Target, an HMA domain-containing protein from Dyella: MRLYTRVLIAAKPETYSQAETDELRSTIASAPGIEEIASVSKHFKGGYDVVVQLTEDSVESFLGFLWKAGYRSAI

Starting design, an 89-residue minibinder: MEYRSTGVSPENVEIIKRVFSEVFREERPDEDPSDYVVSIELTPDGNVLVKAYLKEDPGRIRMRAVVARGGEPVDPDDARSTFSGHFSN

Backbone model:
């Protein structure tokens, strides 16, 4: 089953930047089960609000992949 | 809050319980913690997965987060960042 899901990613203390956004998109694009990155935007409390399309079976693997890549995230 | 754990060391479970409870109180002061179940599981892929859901609606998972690799100590600051990011909505 395909899902559009929101992933909230904690930011480092630094502010939102295009370079950080590009790196995040590149990392997510290489993650298992990602079929589409629908949006990446700055969350008003800091960090990133990302909407992706992935299969339901990939959610837990995706979270593990982001952890290994250094991102602290939840869905 | 009702905590359930499988396959994660007692030491790590206690860290996760403390940090999640602290973040929940800070971020959801108007919700009753006794309505929630929080499961802490080691996945087949070797990740420590935390899930949160309401007792009345267990089919709807409100949060899923990986907070550590299995066999590694949970860093309280990493767990806090992870949980706090979720509640930022």
């Amino acid at each position: 089953m395909r899902l559009y899901t929101r992933v909230l990613i904690a930011a480092k203390p630094e502010t939102y930047s295009q370079a950080e956004t590009d790196e995040l998109r590149s990392t997510i694009a290489s993650a298992p089960g990602i079929e589409e990155i629908a949006s990446v935007s700055k969350h008003f409390k800091g960090g990133y609000d990302v909407v992706v399309q992935l299969t339901e079976d990939s959610v837990e693997s995706f979270l593990g992949f982001l952890w290994k890549a250094g991102y602290r995230s939840a869905i | 809050m009702e905590y359930r754990s499988t396959g994660v060391s007692p030491e790590n479970v206690e860290i996760i319980k403390r940090v999640f409870s602290e973040v929940f109180r800070e971020e959801r002061p108007d919700e009753d913690p006794s309505d929630y179940v929080v499961s802490i599981e080691l996945t087949p892929d070797g990740n420590v997965l935390v899930k949160a859901y309401l007792k009345e609606d267990p089919g709807r998972i409100r949060m899923r987060a990986v907070v550590a690799r299995g066999g590694e100590p949970v860093d309280p600051d990493d767990a806090r960042s992870t949980f706090s990011g979720h509640f930022s909505n």

The site on the target includes a helical face carrying Glu60, Leu63 and Trp67, the segment from Arg72 to Ile75, and a patch around Leu8, Ala10, His43 and Lys45. The binder meets it mainly with its fourth strand, second helix and tail. All structures and binding effects here are computed, and none has been measured.

Round 1 is V66Y+H86M. The binder's Val66, in the fourth strand, rests against the target's Leu63 and Trp67, while His86, in the second helix, lies on the target's Ala74. Predicted binding is much weaker. Tyr66 also reaches the target's Gly64 and Met86 keeps the Ala74 contact, but binder Leu49 and Asp78 stop packing against the target. A bulky ring may wedge the surfaces apart, though the methionine could share the blame.

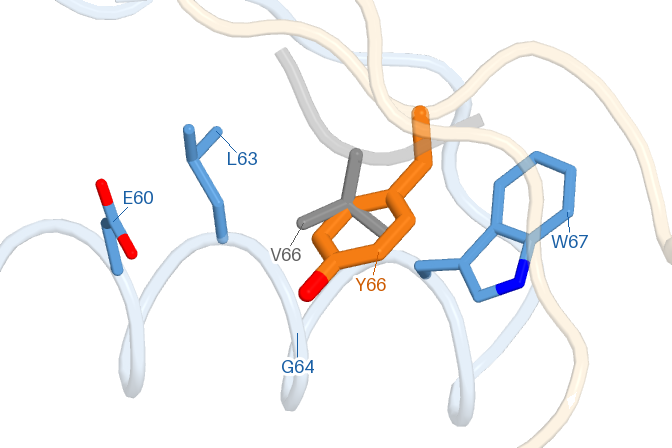
V66Y, with the old side chain in gray, the new one in orange, and target Glu60, Leu63, Gly64 and Trp67 in blue. Dashes in these pictures mark polar contacts in a single prediction; only those that persist from model to model count as bonds in the text.

Round 2 changes the tail with S88A+N89Q. Ser88 touches the target's Lys45 and hydrogen-bonds through its backbone to His43, while Asn89 hydrogen-bonds to target Arg6 and His43 and touches Leu8. The design ranks about level with the start. Ala88 keeps both of serine's contacts, and Gln89 lies against Arg6 and Leu8 without hydrogen bonds, suggesting those bonds are worth little.

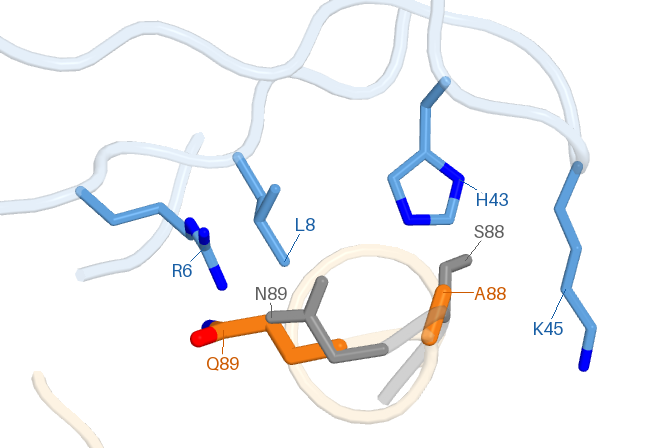
S88A+N89Q beside target Arg6, Leu8, His43 and Lys45.

Round 3 tries H86A, removing the ring that lies on the target's Ala74. Computed binding hardly moves. Ala86 only grazes target Leu8 and Ala74, and binder Arg64 gains a salt bridge to target Glu56. The ring appears dispensable.

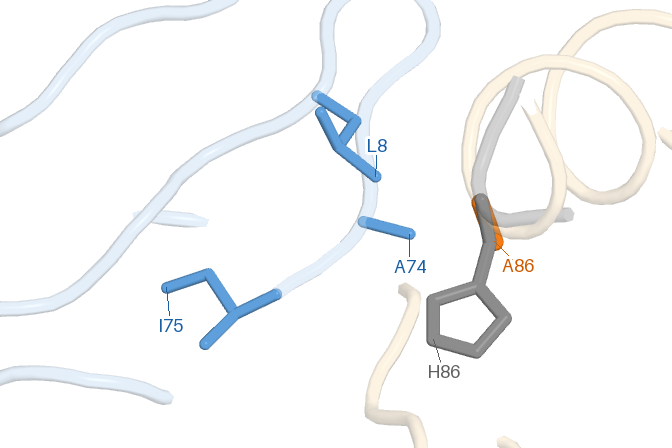
H86A near target Leu8, Ala74 and Ile75.

In round 4, R62E reverses the charge of a fourth-strand residue that just brushes the target's Ile75. Predicted affinity is essentially unchanged. Glu62 is equally peripheral, which is probably why its charge matters so little.

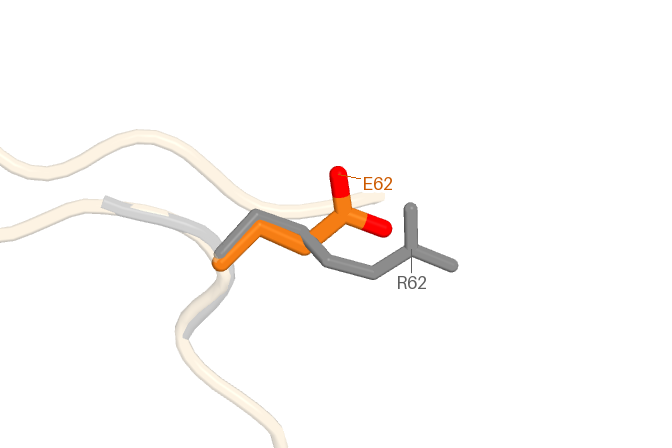
R62E, with no target residue near enough to be drawn.

Round 5 is T82I, in the second helix, where threonine makes only glancing contact with the target's Trp67, Arg72, Ser73 and Ala74. Predicted affinity rises, and this becomes the running best. Ile82 settles against Arg72. Arginine has a hydrocarbon stem beneath its charged tip, and a longer, nonpolar side chain plausibly covers it better than threonine does. The bridge from binder Arg64 to target Glu56 appears again, but it brought no gain in round 3.

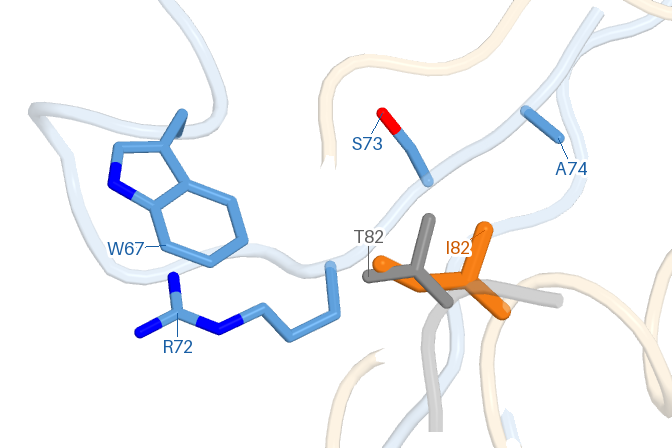
T82I among target Trp67, Arg72, Ser73 and Ala74.

Round 6 adds G85H+S88A. Gly85, in the second helix, scarcely reaches the target's Leu8 and His43, and Ser88 leans on its Lys45. Computed binding goes up, so both edits join T82I in the running best. His85 packs against target Ala10, His43 and Lys45 and hydrogen-bonds to the backbone of Gly46. Ala88 touches target Phe44 as well as Lys45, and binder His86 now reaches target Ile75. Filling the space beside glycine with a ring that can also hydrogen-bond is the likeliest explanation, but neither edit is tested alone.

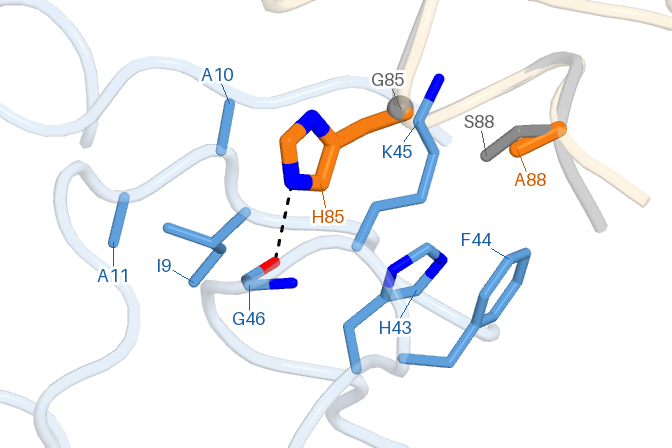
G85H+S88A beside target Ala10, His43, Phe44, Lys45 and Gly46.

Round 7 combines K17R+H86A. Lys17, in the first helix, has no lasting contact with the target, while His86 lies on target Ala74 and Ile75. The pair ranks about the same as the running best. Arg17 finds no steady partner either, Ala86 makes only faint contact, and binder Asp78 slips off target Trp67. The lost packing seems to cost little.

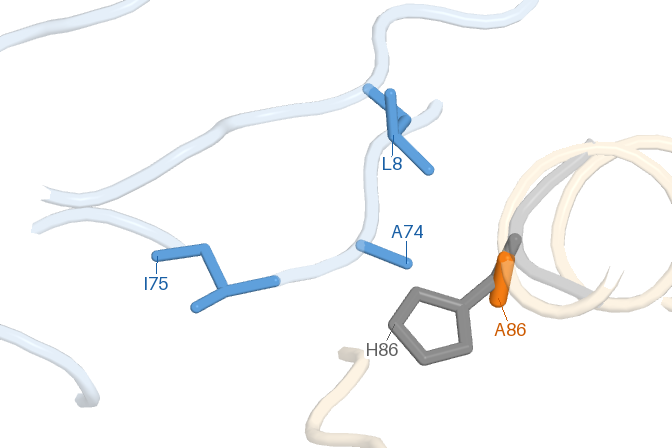
H86A with target Leu8, Ala74 and Ile75.

Round 8 brings I82F+A88E. Ile82 sits on the target's Arg72, and Ala88 on its Phe44 and Lys45. Predicted affinity falls sharply. Phe82 adds contact with target Trp67 and Glu88 forms a salt bridge with Lys45, but binder Asp78, Ser84 and His86 lose their contacts with Trp67, Lys45 and Ile75, respectively. The ring may be too large, or the carboxylate costly to strip of water. Either way, attractive-looking new contacts do not guarantee a better fit.

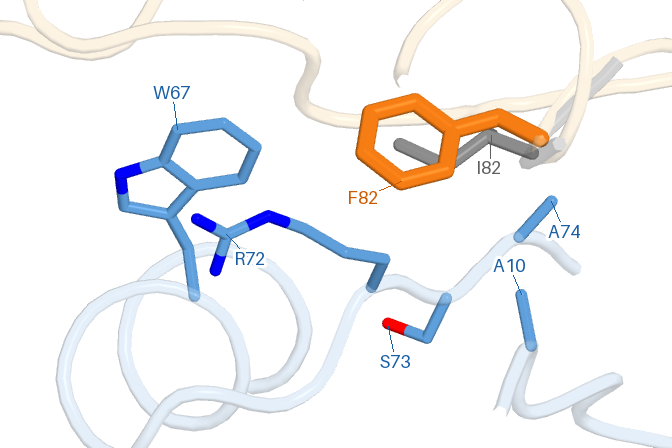
I82F near target Ala10, Trp67, Arg72 and Ala74.

In round 9, A65N replaces a fourth-strand alanine that rests on the target's Ala74. The design ranks lower. Asn65 keeps that contact and hydrogen-bonds to the backbone of target Ile75, while the backbone-to-backbone bond between binder Arg64 and Ile75 disappears. New salt bridges form to target Glu60, and binder Glu27 and Ser84 let go of target Lys45. The asparagine probably competes for the target's strand edge and shifts the binder.

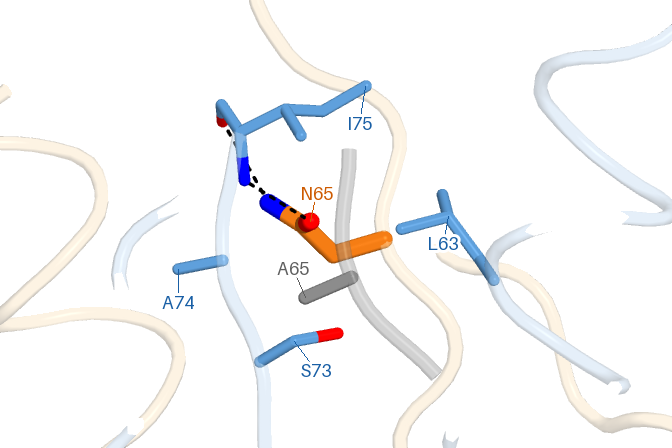
A65N beside target Leu63, Ser73, Ala74 and Ile75.

Round 10 applies H86A alone to the running best, taking the histidine off the target's Ala74 and Ile75. Predicted binding holds steady. Ala86 skims target Leu8 and Ala74, and binder Ser84 loses its hydrogen bond to target Lys45. This agrees with rounds 3 and 7: position 86 does not seem to need a large side chain.

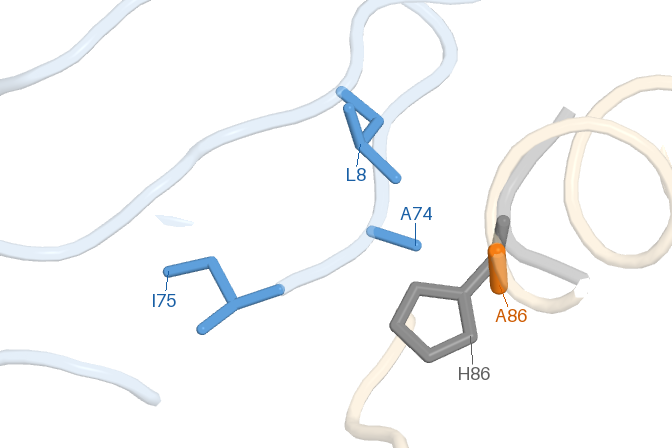
H86A next to target Leu8, Ala74 and Ile75.

Round 11 is T43L, in the binder's second strand, where threonine has no consistent target contact. Computed binding stays about where it was. Leu43 reaches the target's Glu60, and binder His85 gains a backbone hydrogen bond to target His43. A nonpolar group against a charged glutamate presumably buries little useful surface.

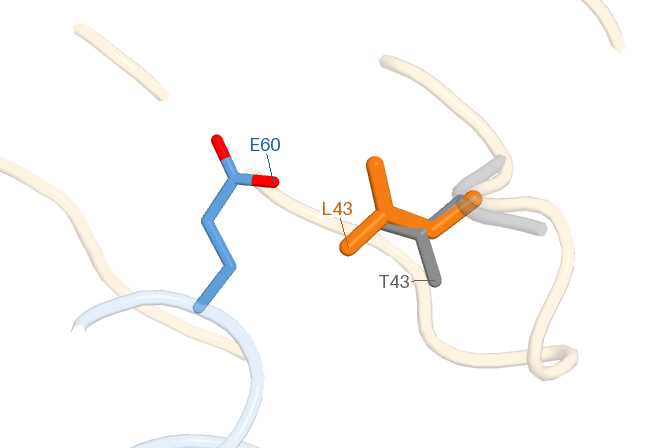
T43L and target Glu60.

Round 12 pairs R64Q+D78F. Arg64 packs against the target's Val59 and makes the backbone bond to Ile75, while Asp78, in the second helix, touches target Trp67 and Arg72 and forms a salt bridge with the latter. Computed binding goes down. Gln64 keeps the backbone bond but leaves Val59, and Phe78 touches only Arg72, with no charge to pair with it. Either the shorter side chain at 64 or the missing salt bridge could account for the drop.

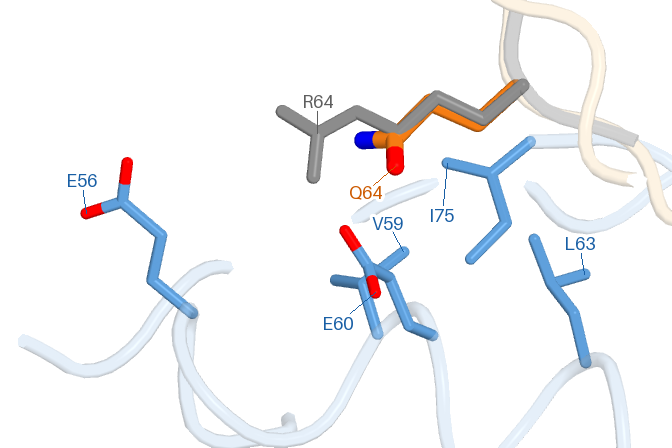
R64Q near target Glu56, Val59, Glu60, Leu63 and Ile75.

Round 13 alters the second helix with S81Q+S84G. Ser81 is at the edge of contact with the target's Ala10, and Ser84 hydrogen-bonds to its Lys45. There is no clear change in predicted affinity. Gln81 packs against Ala10, while Gly84 loses touch with the target. A small gain may cancel a small loss, or both may be minor, as round 10 suggests for the serine's bond.

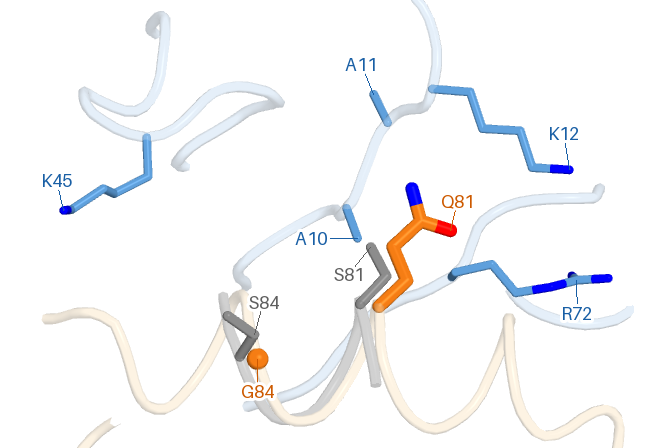
S81Q+S84G near target Ala10, Ala11, Lys12, Lys45 and Arg72.

Round 14 puts R64P+A68M into the fourth strand. Arg64 contacts the target's Val59 and Ile75, and Ala68 lightly touches its Trp67. The design ranks far lower, and the prediction settles on no reliable bound arrangement, so there are no new contacts to interpret. Proline lacks a backbone NH and fits poorly in strands, so it could disrupt the pairing with Ile75, although an effect of Met68 cannot be excluded.

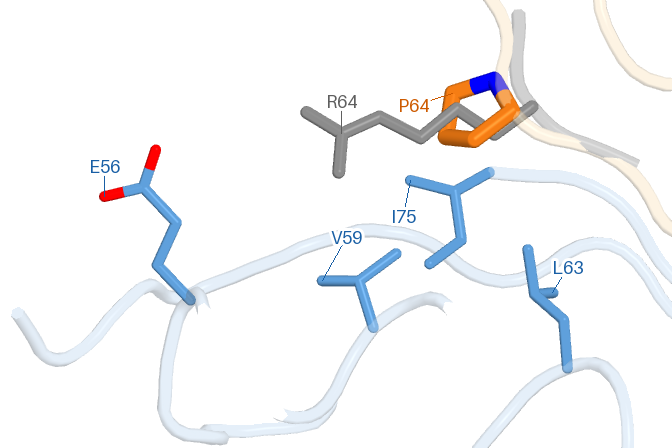
R64P with target Glu56, Val59, Leu63 and Ile75.

Round 15 tests R64N+H85M. Arg64 again starts on the target's Val59 and Ile75, while His85 lies against target Ala10, His43 and Lys45 and bonds to the Gly46 backbone. Predicted binding is weaker. Asn64 keeps the backbone pairing but trades Val59 for Leu63. Met85 packs against target Leu8, Ala10, His43 and Gly47, yet its side chain cannot replace histidine's hydrogen bond. That loss is a plausible cause, but so is losing the arginine, a change shared with rounds 12 and 14.

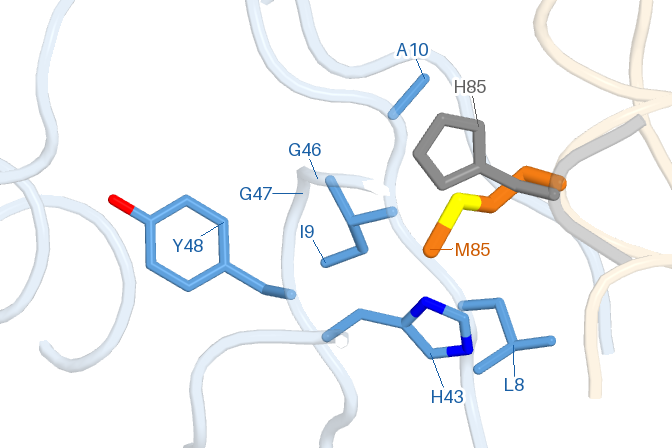
H85M among target Leu8, Ala10, His43, Gly46 and Gly47.

Round 16 is V67P+D78E. The binder's Val67, in the fourth strand, only brushes the target's Trp67, while Asp78 touches that tryptophan and pairs with target Arg72. Computed binding drops steeply. Pro67 remains a marginal contact, and Glu78 keeps the salt bridge but leaves Trp67. These modest changes do not explain so large a fall. Proline may distort the strand, though the edits are not tested separately.

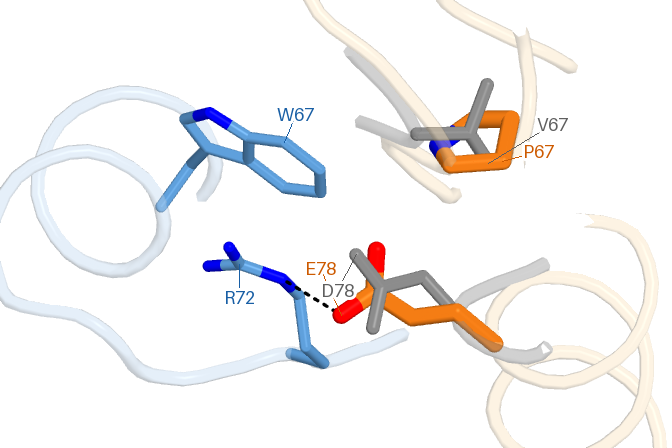
V67P+D78E beside target Trp67 and Arg72.

The overall best is the round 6 design, carrying T82I+G85H+S88A. It ranks far higher than the start, and its interface is predicted with confidence.

Final design: MEYRSTGVSPENVEIIKRVFSEVFREERPDEDPSDYVVSIELTPDGNVLVKAYLKEDPGRIRMRAVVARGGEPVDPDDARSIFSHHFAN

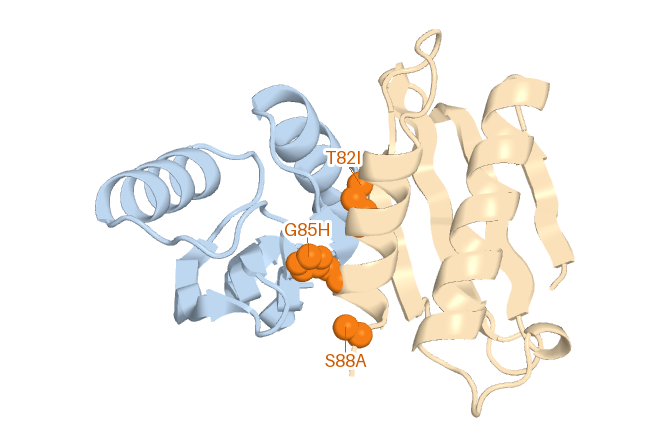
The whole final complex, with the target in pale blue, the binder in pale orange, and side chains that differ from the start as orange spheres.

For this target, the predictions favor an intact binder strand paired with the backbone of target Ile75. Along it, they favor long Arg64 over target Val59, small Ala65 against Ala74, and compact, nonpolar Val66 on Leu63 and Trp67. In the binder's second helix, they favor Asp78 pairing with target Arg72, a medium-sized hydrophobic Ile82 against the same arginine, and His85 to fill the patch by target Ala10, His43 and Lys45 while bonding to Gly46. Small Ala88 suits the target's Phe44 and Lys45. Only the preferences at binder positions 65 and 82 have support from single edits, and the rest are inferred from pairs.

Binder positions 17, 43, 62, 81, 84, 86 and 89 tolerate the substitutions tried. The predictions argue against asparagine at 65 and, less certainly, against proline in the fourth strand, aromatic bulk at 66, 78 or 82, and glutamate at 88. An extra contact is unlikely to help if it comes at the expense of the backbone pairing or the close fit around it.